# A minibinder against a Xenorhabdus core-binding domain

A histidine sits on a helix near the middle of our site, with serines and a tyrosine nearby and lysines farther out. It belongs to our target, the core-binding (CB) domain-containing protein of Xenorhabdus cabanillasii.

Here is the target: MRAAELERNGVSTQNDTEDLTVGDLLHKYLNDPDLGGKAGKTKKYVLNMLLDSDLSKLTLSELSVSHIIEYCKQRRSTGITPSTINHDVSYLTSVLKSAKPIYNIDYVSNPAYEARPLLIQMG

And here is the starting binder, 66 residues in three helices: MTAEQIDAEEDARILIQAARNYLRNGYPADARRLRSMLRGDRRDSDSPILRAALDRVLRTITELLS

Every structure and change in binding we discuss comes from a computational model, not from observation. Each variant is built on the best design so far and compared with it.

## Along helices 1 and 2

We begin with D7Q+Q17H+Y22A, all in helix 1, which is predicted to boost binding greatly. Like the aspartate before it, binder Gln7 hydrogen-bonds to target Tyr29 and rests against Leu35. It trades a salt bridge with target Lys43 for hydrogen bonds to Lys43 and Ser94. Binder His17 now hydrogen-bonds to target Arg116, while Ala22 gives up the tyrosine's hold on target Ser83.

Nearby, binder Ala18 settles against target His87, and binder Tyr27 against Thr81 and Pro82. We cannot credit any one swap, but all three carry forward.

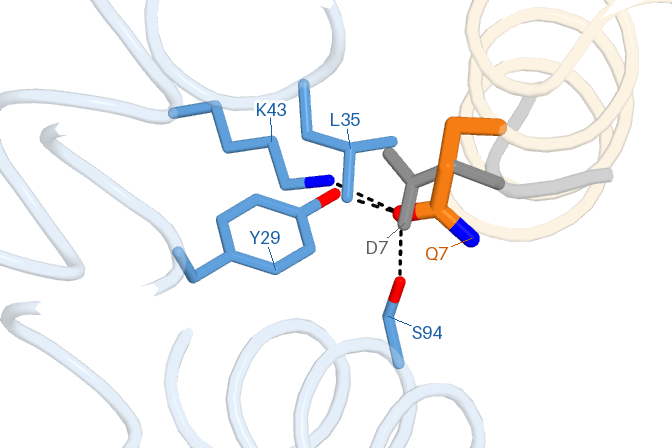
D7Q beside target Tyr29, Leu35, Lys43 and Ser94, with the old side chain gray, the new one orange and target residues blue. The close-ups each come from a single predicted structure, whose polar contacts are dashed; the text follows the consensus of the predictions, so the two can differ.

In helix 2, L34W+L38D+D41P ranks far lower. The model cannot place this variant reliably. Both leucines only grazed the target, but binder Asp41 hydrogen-bonded to the side chain and backbone of target Thr42. Proline cannot do that and may distort the helix, though the other swaps could also be responsible.

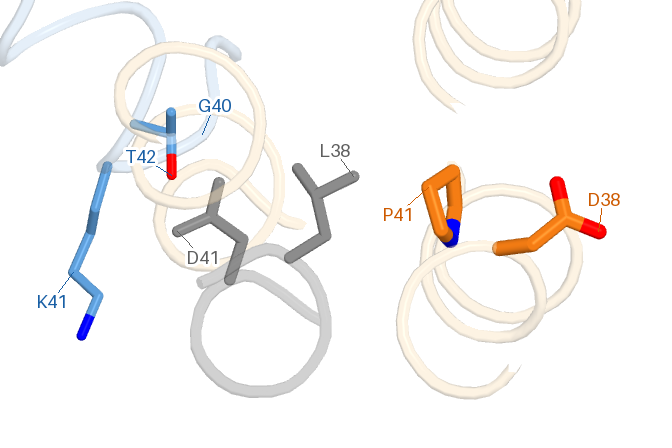
D41P and L38D, overlaid on the earlier pose near target Gly40, Lys41 and Thr42.

With A22V, we get a large predicted loss. Binder Ala22 just brushes target Ser83, and with valine no dependable complex emerges. A branched side chain may crowd this spot or suit the helix less well.

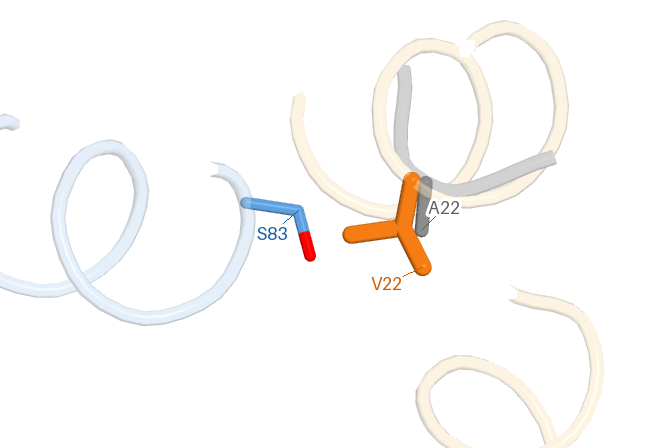
A22V, overlaid on the earlier pose beside target Ser83.

D30E, in helix 2, underperforms in silico. Binder Asp30 hydrogen-bonds to target Thr81 and Ser83, whereas glutamate only skims Pro82, Ser83 and their neighbors. The charge is unchanged, so the extra carbon probably carries the carboxylate past its partners.

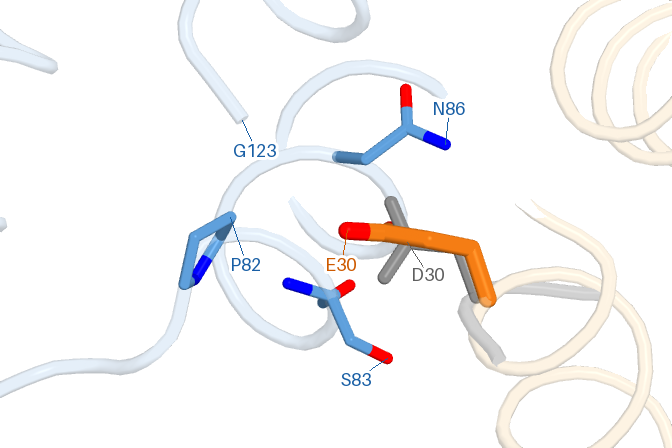
D30E near target Pro82, Ser83, Asn86 and Gly123, with the old binder overlaid on the new pose.

## The start of helix 1

A3L is more likely to bind, by the model. Binder Ala3 hardly reaches target Leu35, while leucine extends to pack against target Ile102. Covering this hydrophobic patch plausibly explains the gain, and Leu3 joins the best design so far.

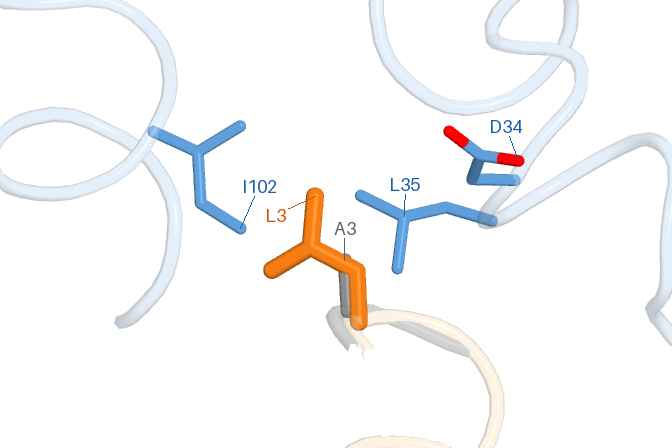
A3L with target Asp34, Leu35 and Ile102.

## Around target Ser83 and His87

A18W is predicted to diminish binding. Binder Ala18, in helix 1, lies against target His87. Tryptophan keeps that contact, spreads over target Ser83, Thr84 and Asn86, and hydrogen-bonds to the Ser83 backbone. More contact need not mean a better fit: the ring may keep the helices from seating closely.

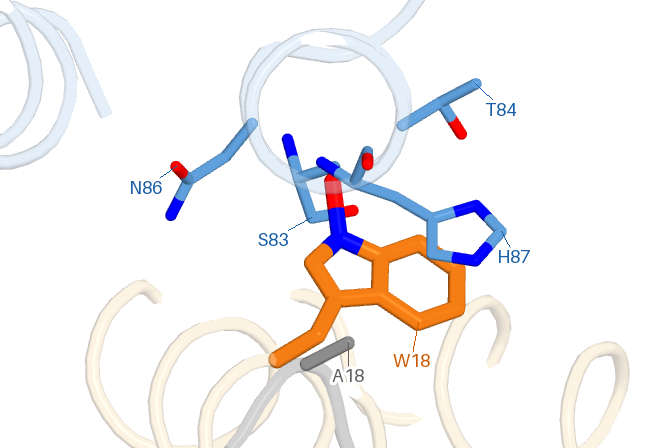
A18W against target Ser83, Thr84, Asn86 and His87.

Over in helix 2, L38H ranks lower. Histidine packs against target Thr42, which leucine only grazed. Elsewhere, binder Leu34 gains contact with target His87, but binder Leu15 loses it and Tyr27 leaves target Ser83. Perhaps the polar ring unsettles the surrounding packing.

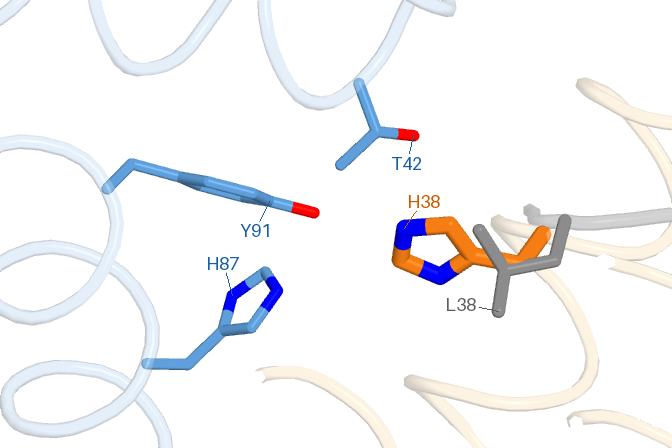
L38H among target Thr42, His87 and Tyr91.

A22T+Y27W+L50K brings a large predicted loss. Binder Tyr27, in a loop, had covered target Thr81, Pro82 and Ser83, while Leu50 in helix 3 skimmed Lys38 through Gly40. The variant has no trustworthy placement. Threonine branches like valine, making position 22 a suspect, but we cannot separate the swaps.

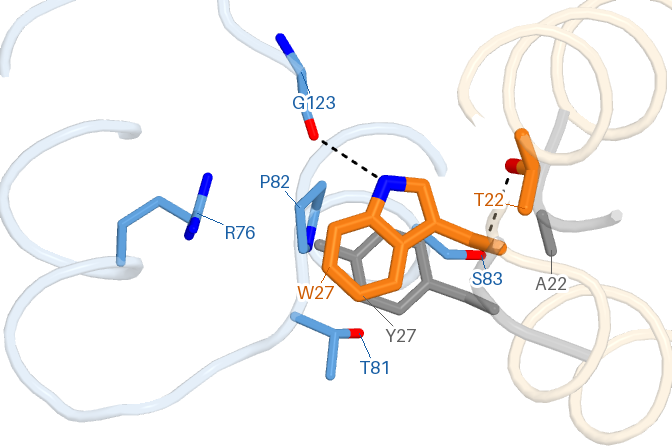
Y27W and A22T near target Arg76, Thr81, Pro82 and Ser83.

## From target Lys43 across to His87

D11Q, in helix 1, underperforms badly in silico. Binder Asp11 forms a salt bridge with target Lys43. Glutamine still leans on that lysine and adds contact with target Tyr91, but its neutral amide cannot pair charges, which probably accounts for the drop.

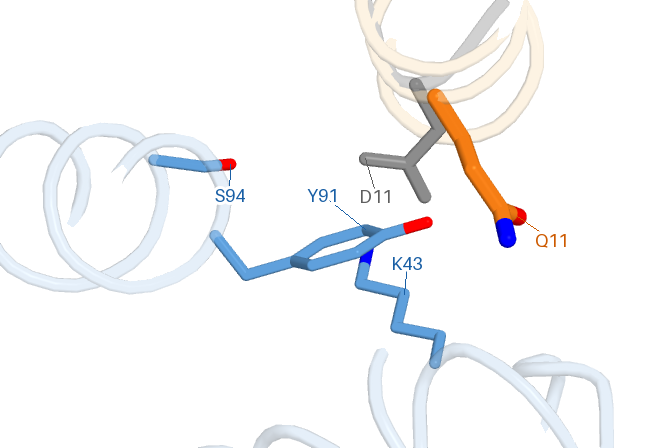
D11Q with target Lys43, Tyr91 and Ser94.

By the model, L34V is far less likely to bind. Either side chain at this helix 2 position only grazes target His87, so direct contact explains little. Other contacts shift: binder Ile14 moves from target Tyr91 to Ser94, and binder Ala18 leaves target His87. Leucine may support the shape of the binding face.

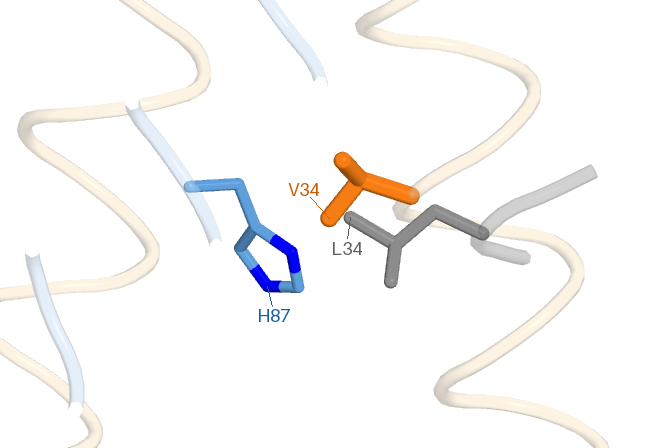
L34V beside target His87.

Q7E+Y27R+D44E ranks far lower. Before the swaps, binder Gln7 hydrogen-bonded to target Tyr29 and Ser94, Tyr27 lay over target Pro82, and Asp44 paired with target Lys41. Afterward, the model settles on no convincing arrangement. With three separate contact points altered, the cause stays open.

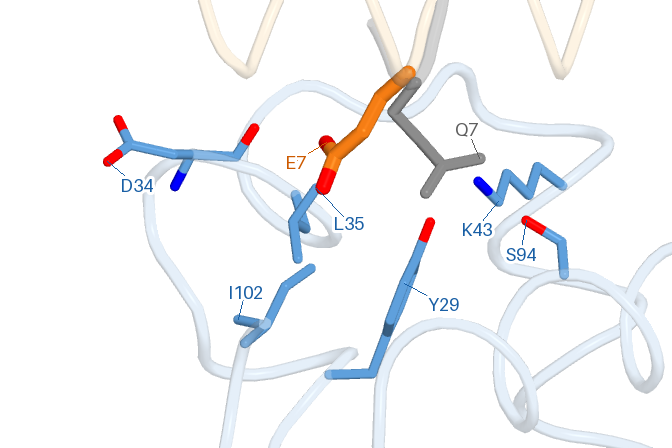
Q7E, overlaid on the earlier pose among target Tyr29, Leu35, Lys43 and Ser94.

E4T+D11E+N21T, all in helix 1, is predicted to diminish binding sharply. Binder Thr4 stays against target Lys38 and adds a hydrogen bond to the backbone of target Asp34. Position 21 remains barely in reach of target Asn86. Binder Glu11 touches target Lys43 and Tyr91 but loses the salt bridge despite its charge. That suggests length matters, although this variant does not isolate it.

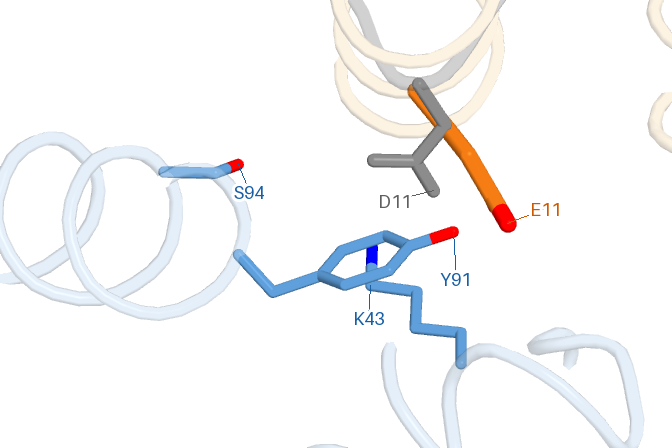
D11E with target Lys43, Tyr91 and Ser94.

Q7D, restoring the starting residue, leaves predicted binding about unchanged. Aspartate keeps the contacts with target Tyr29 and Leu35, exchanging the Ser94 hydrogen bond for a salt bridge with Lys43. We keep Gln7, but the tie suggests our first gain owed more to the swaps at 17 or 22.

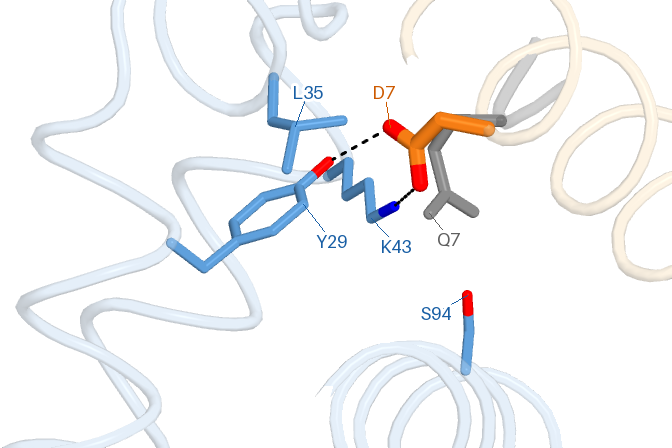
Q7D among target Tyr29, Leu35, Lys43 and Ser94.

For D11W, the predicted loss is large. The small acid that paired with target Lys43 becomes a bulky, uncharged ring, and no reliable complex results. Crowding may compound the missing charge.

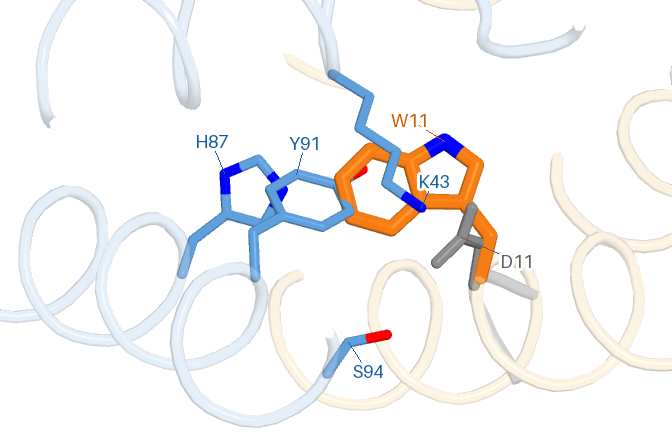
D11W, overlaid on the earlier pose near target Lys43, His87, Tyr91 and Ser94.

A22M underperforms by a wide margin in silico. Methionine packs against target Ser83 and Asn86, going well beyond alanine's light touch. Yet binder Leu15 and Ala18 both lose target His87, and binder Ile14 loses target Tyr91. Since methionine is unbranched, size looks like the problem it shares with valine.

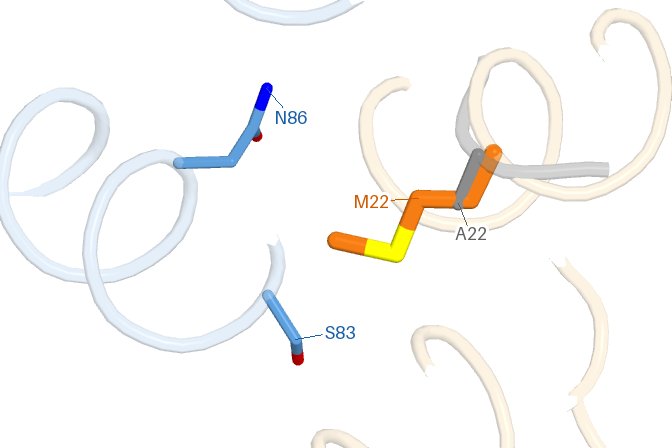
A22M near target Ser83 and Asn86, with the old binder overlaid on the new pose.

Q7Y ranks lower. The new ring lies against target Tyr29, Leu35 and Ser98, but glutamine's hydrogen bonds to Tyr29 and Ser94 disappear. Glutamine and aspartate both hydrogen-bond to Tyr29, and packing alone apparently cannot replace that.

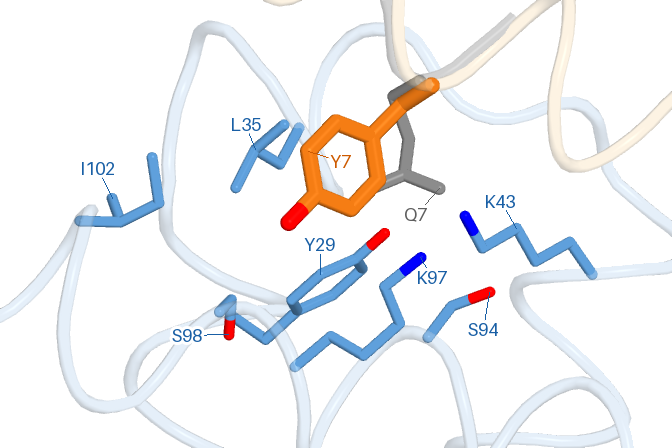
Q7Y with target Tyr29, Leu35, Ser94 and Ser98.

D11L is much less likely to bind, by the model. Leucine resembles aspartate in shape but offers target Lys43 no charge, and the binder finds no clear placement. Every replacement at 11 is consistent with a need for that salt bridge.

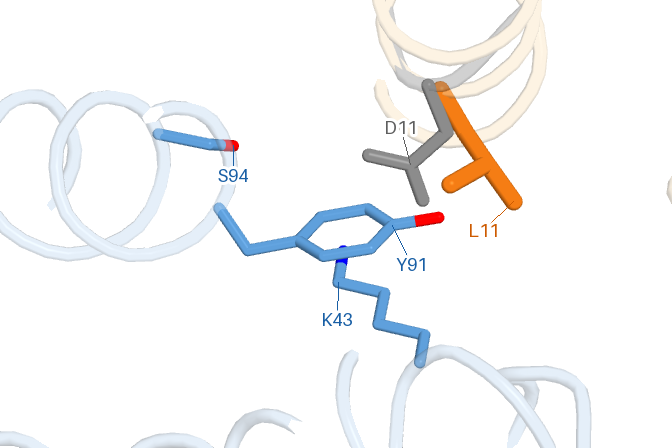
D11L, overlaid on the earlier pose near target Lys43, Tyr91 and Ser94.

## Beside target Thr42 and His87

M37L, in helix 2, outperforms in silico. Methionine and leucine both make only glancing contact with target Thr42, so the contacts do not explain the gain. The less flexible leucine might steady the helix. We carry it forward.

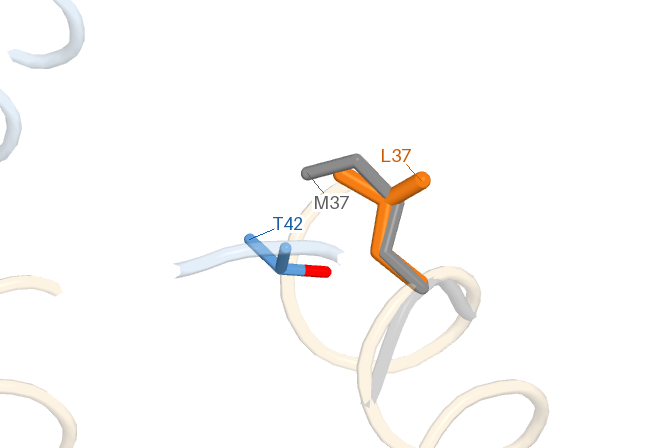
M37L beside target Thr42.

With L15A, in helix 1, predicted binding holds about level. Binder Leu15 packs against target His87, while alanine makes no lasting contact with the target. That contact seems dispensable on its own, though the best design so far keeps its leucine.

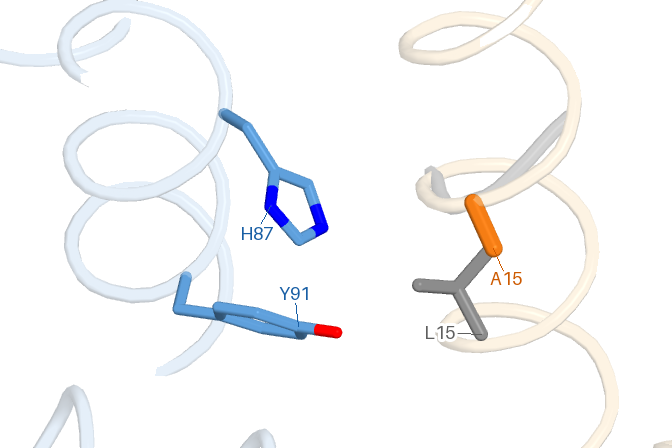
L15A near target His87 and Tyr91.

## The whole interface

The best design overall carries A3L+D7Q+Q17H+Y22A+M37L. It ranks far higher than the start, and the model is confident in its interface.

Its sequence is: MTLEQIQAEEDARILIHAARNALRNGYPADARRLRSLLRGDRRDSDSPILRAALDRVLRTITELLS

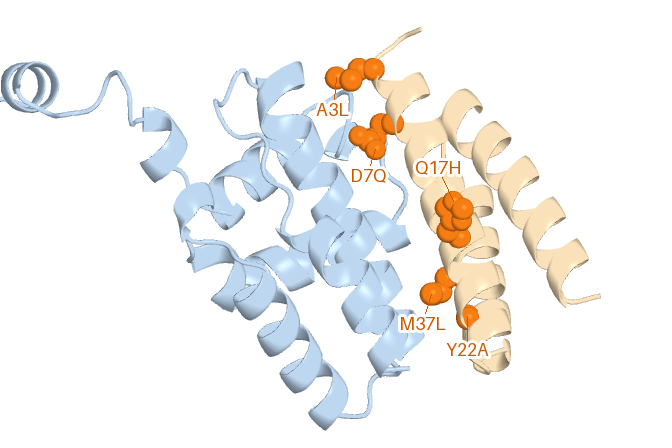
The final complex, with the target pale blue, the binder pale orange and side chains that differ from the start as orange spheres.

So what does this target want? The predictions favor a short acid at binder position 11, paired with target Lys43, and another at 30, hydrogen-bonded to target Thr81 and Ser83. They favor glutamine or aspartate at 7 to engage target Tyr29, and leucine at 3 for the patch around target Leu35 and Ile102.

Near target Ser83 and His87, they favor small side chains, with alanine at binder positions 18 and 22. In helix 2, leucine is preferred at 34, 37 and 38, despite little direct contact.

The modelled interface also uses binder Glu10 with target Lys97, Ile14 with Tyr91, Tyr27 with Pro82, Asp41 with Thr42, and Asp44 with Lys41, though no variant tests these individually.

The predictions argue against neutralizing binder Asp11, lengthening Asp30, putting tyrosine at 7, or enlarging 18 and 22, even when the larger side chain touches more of the target.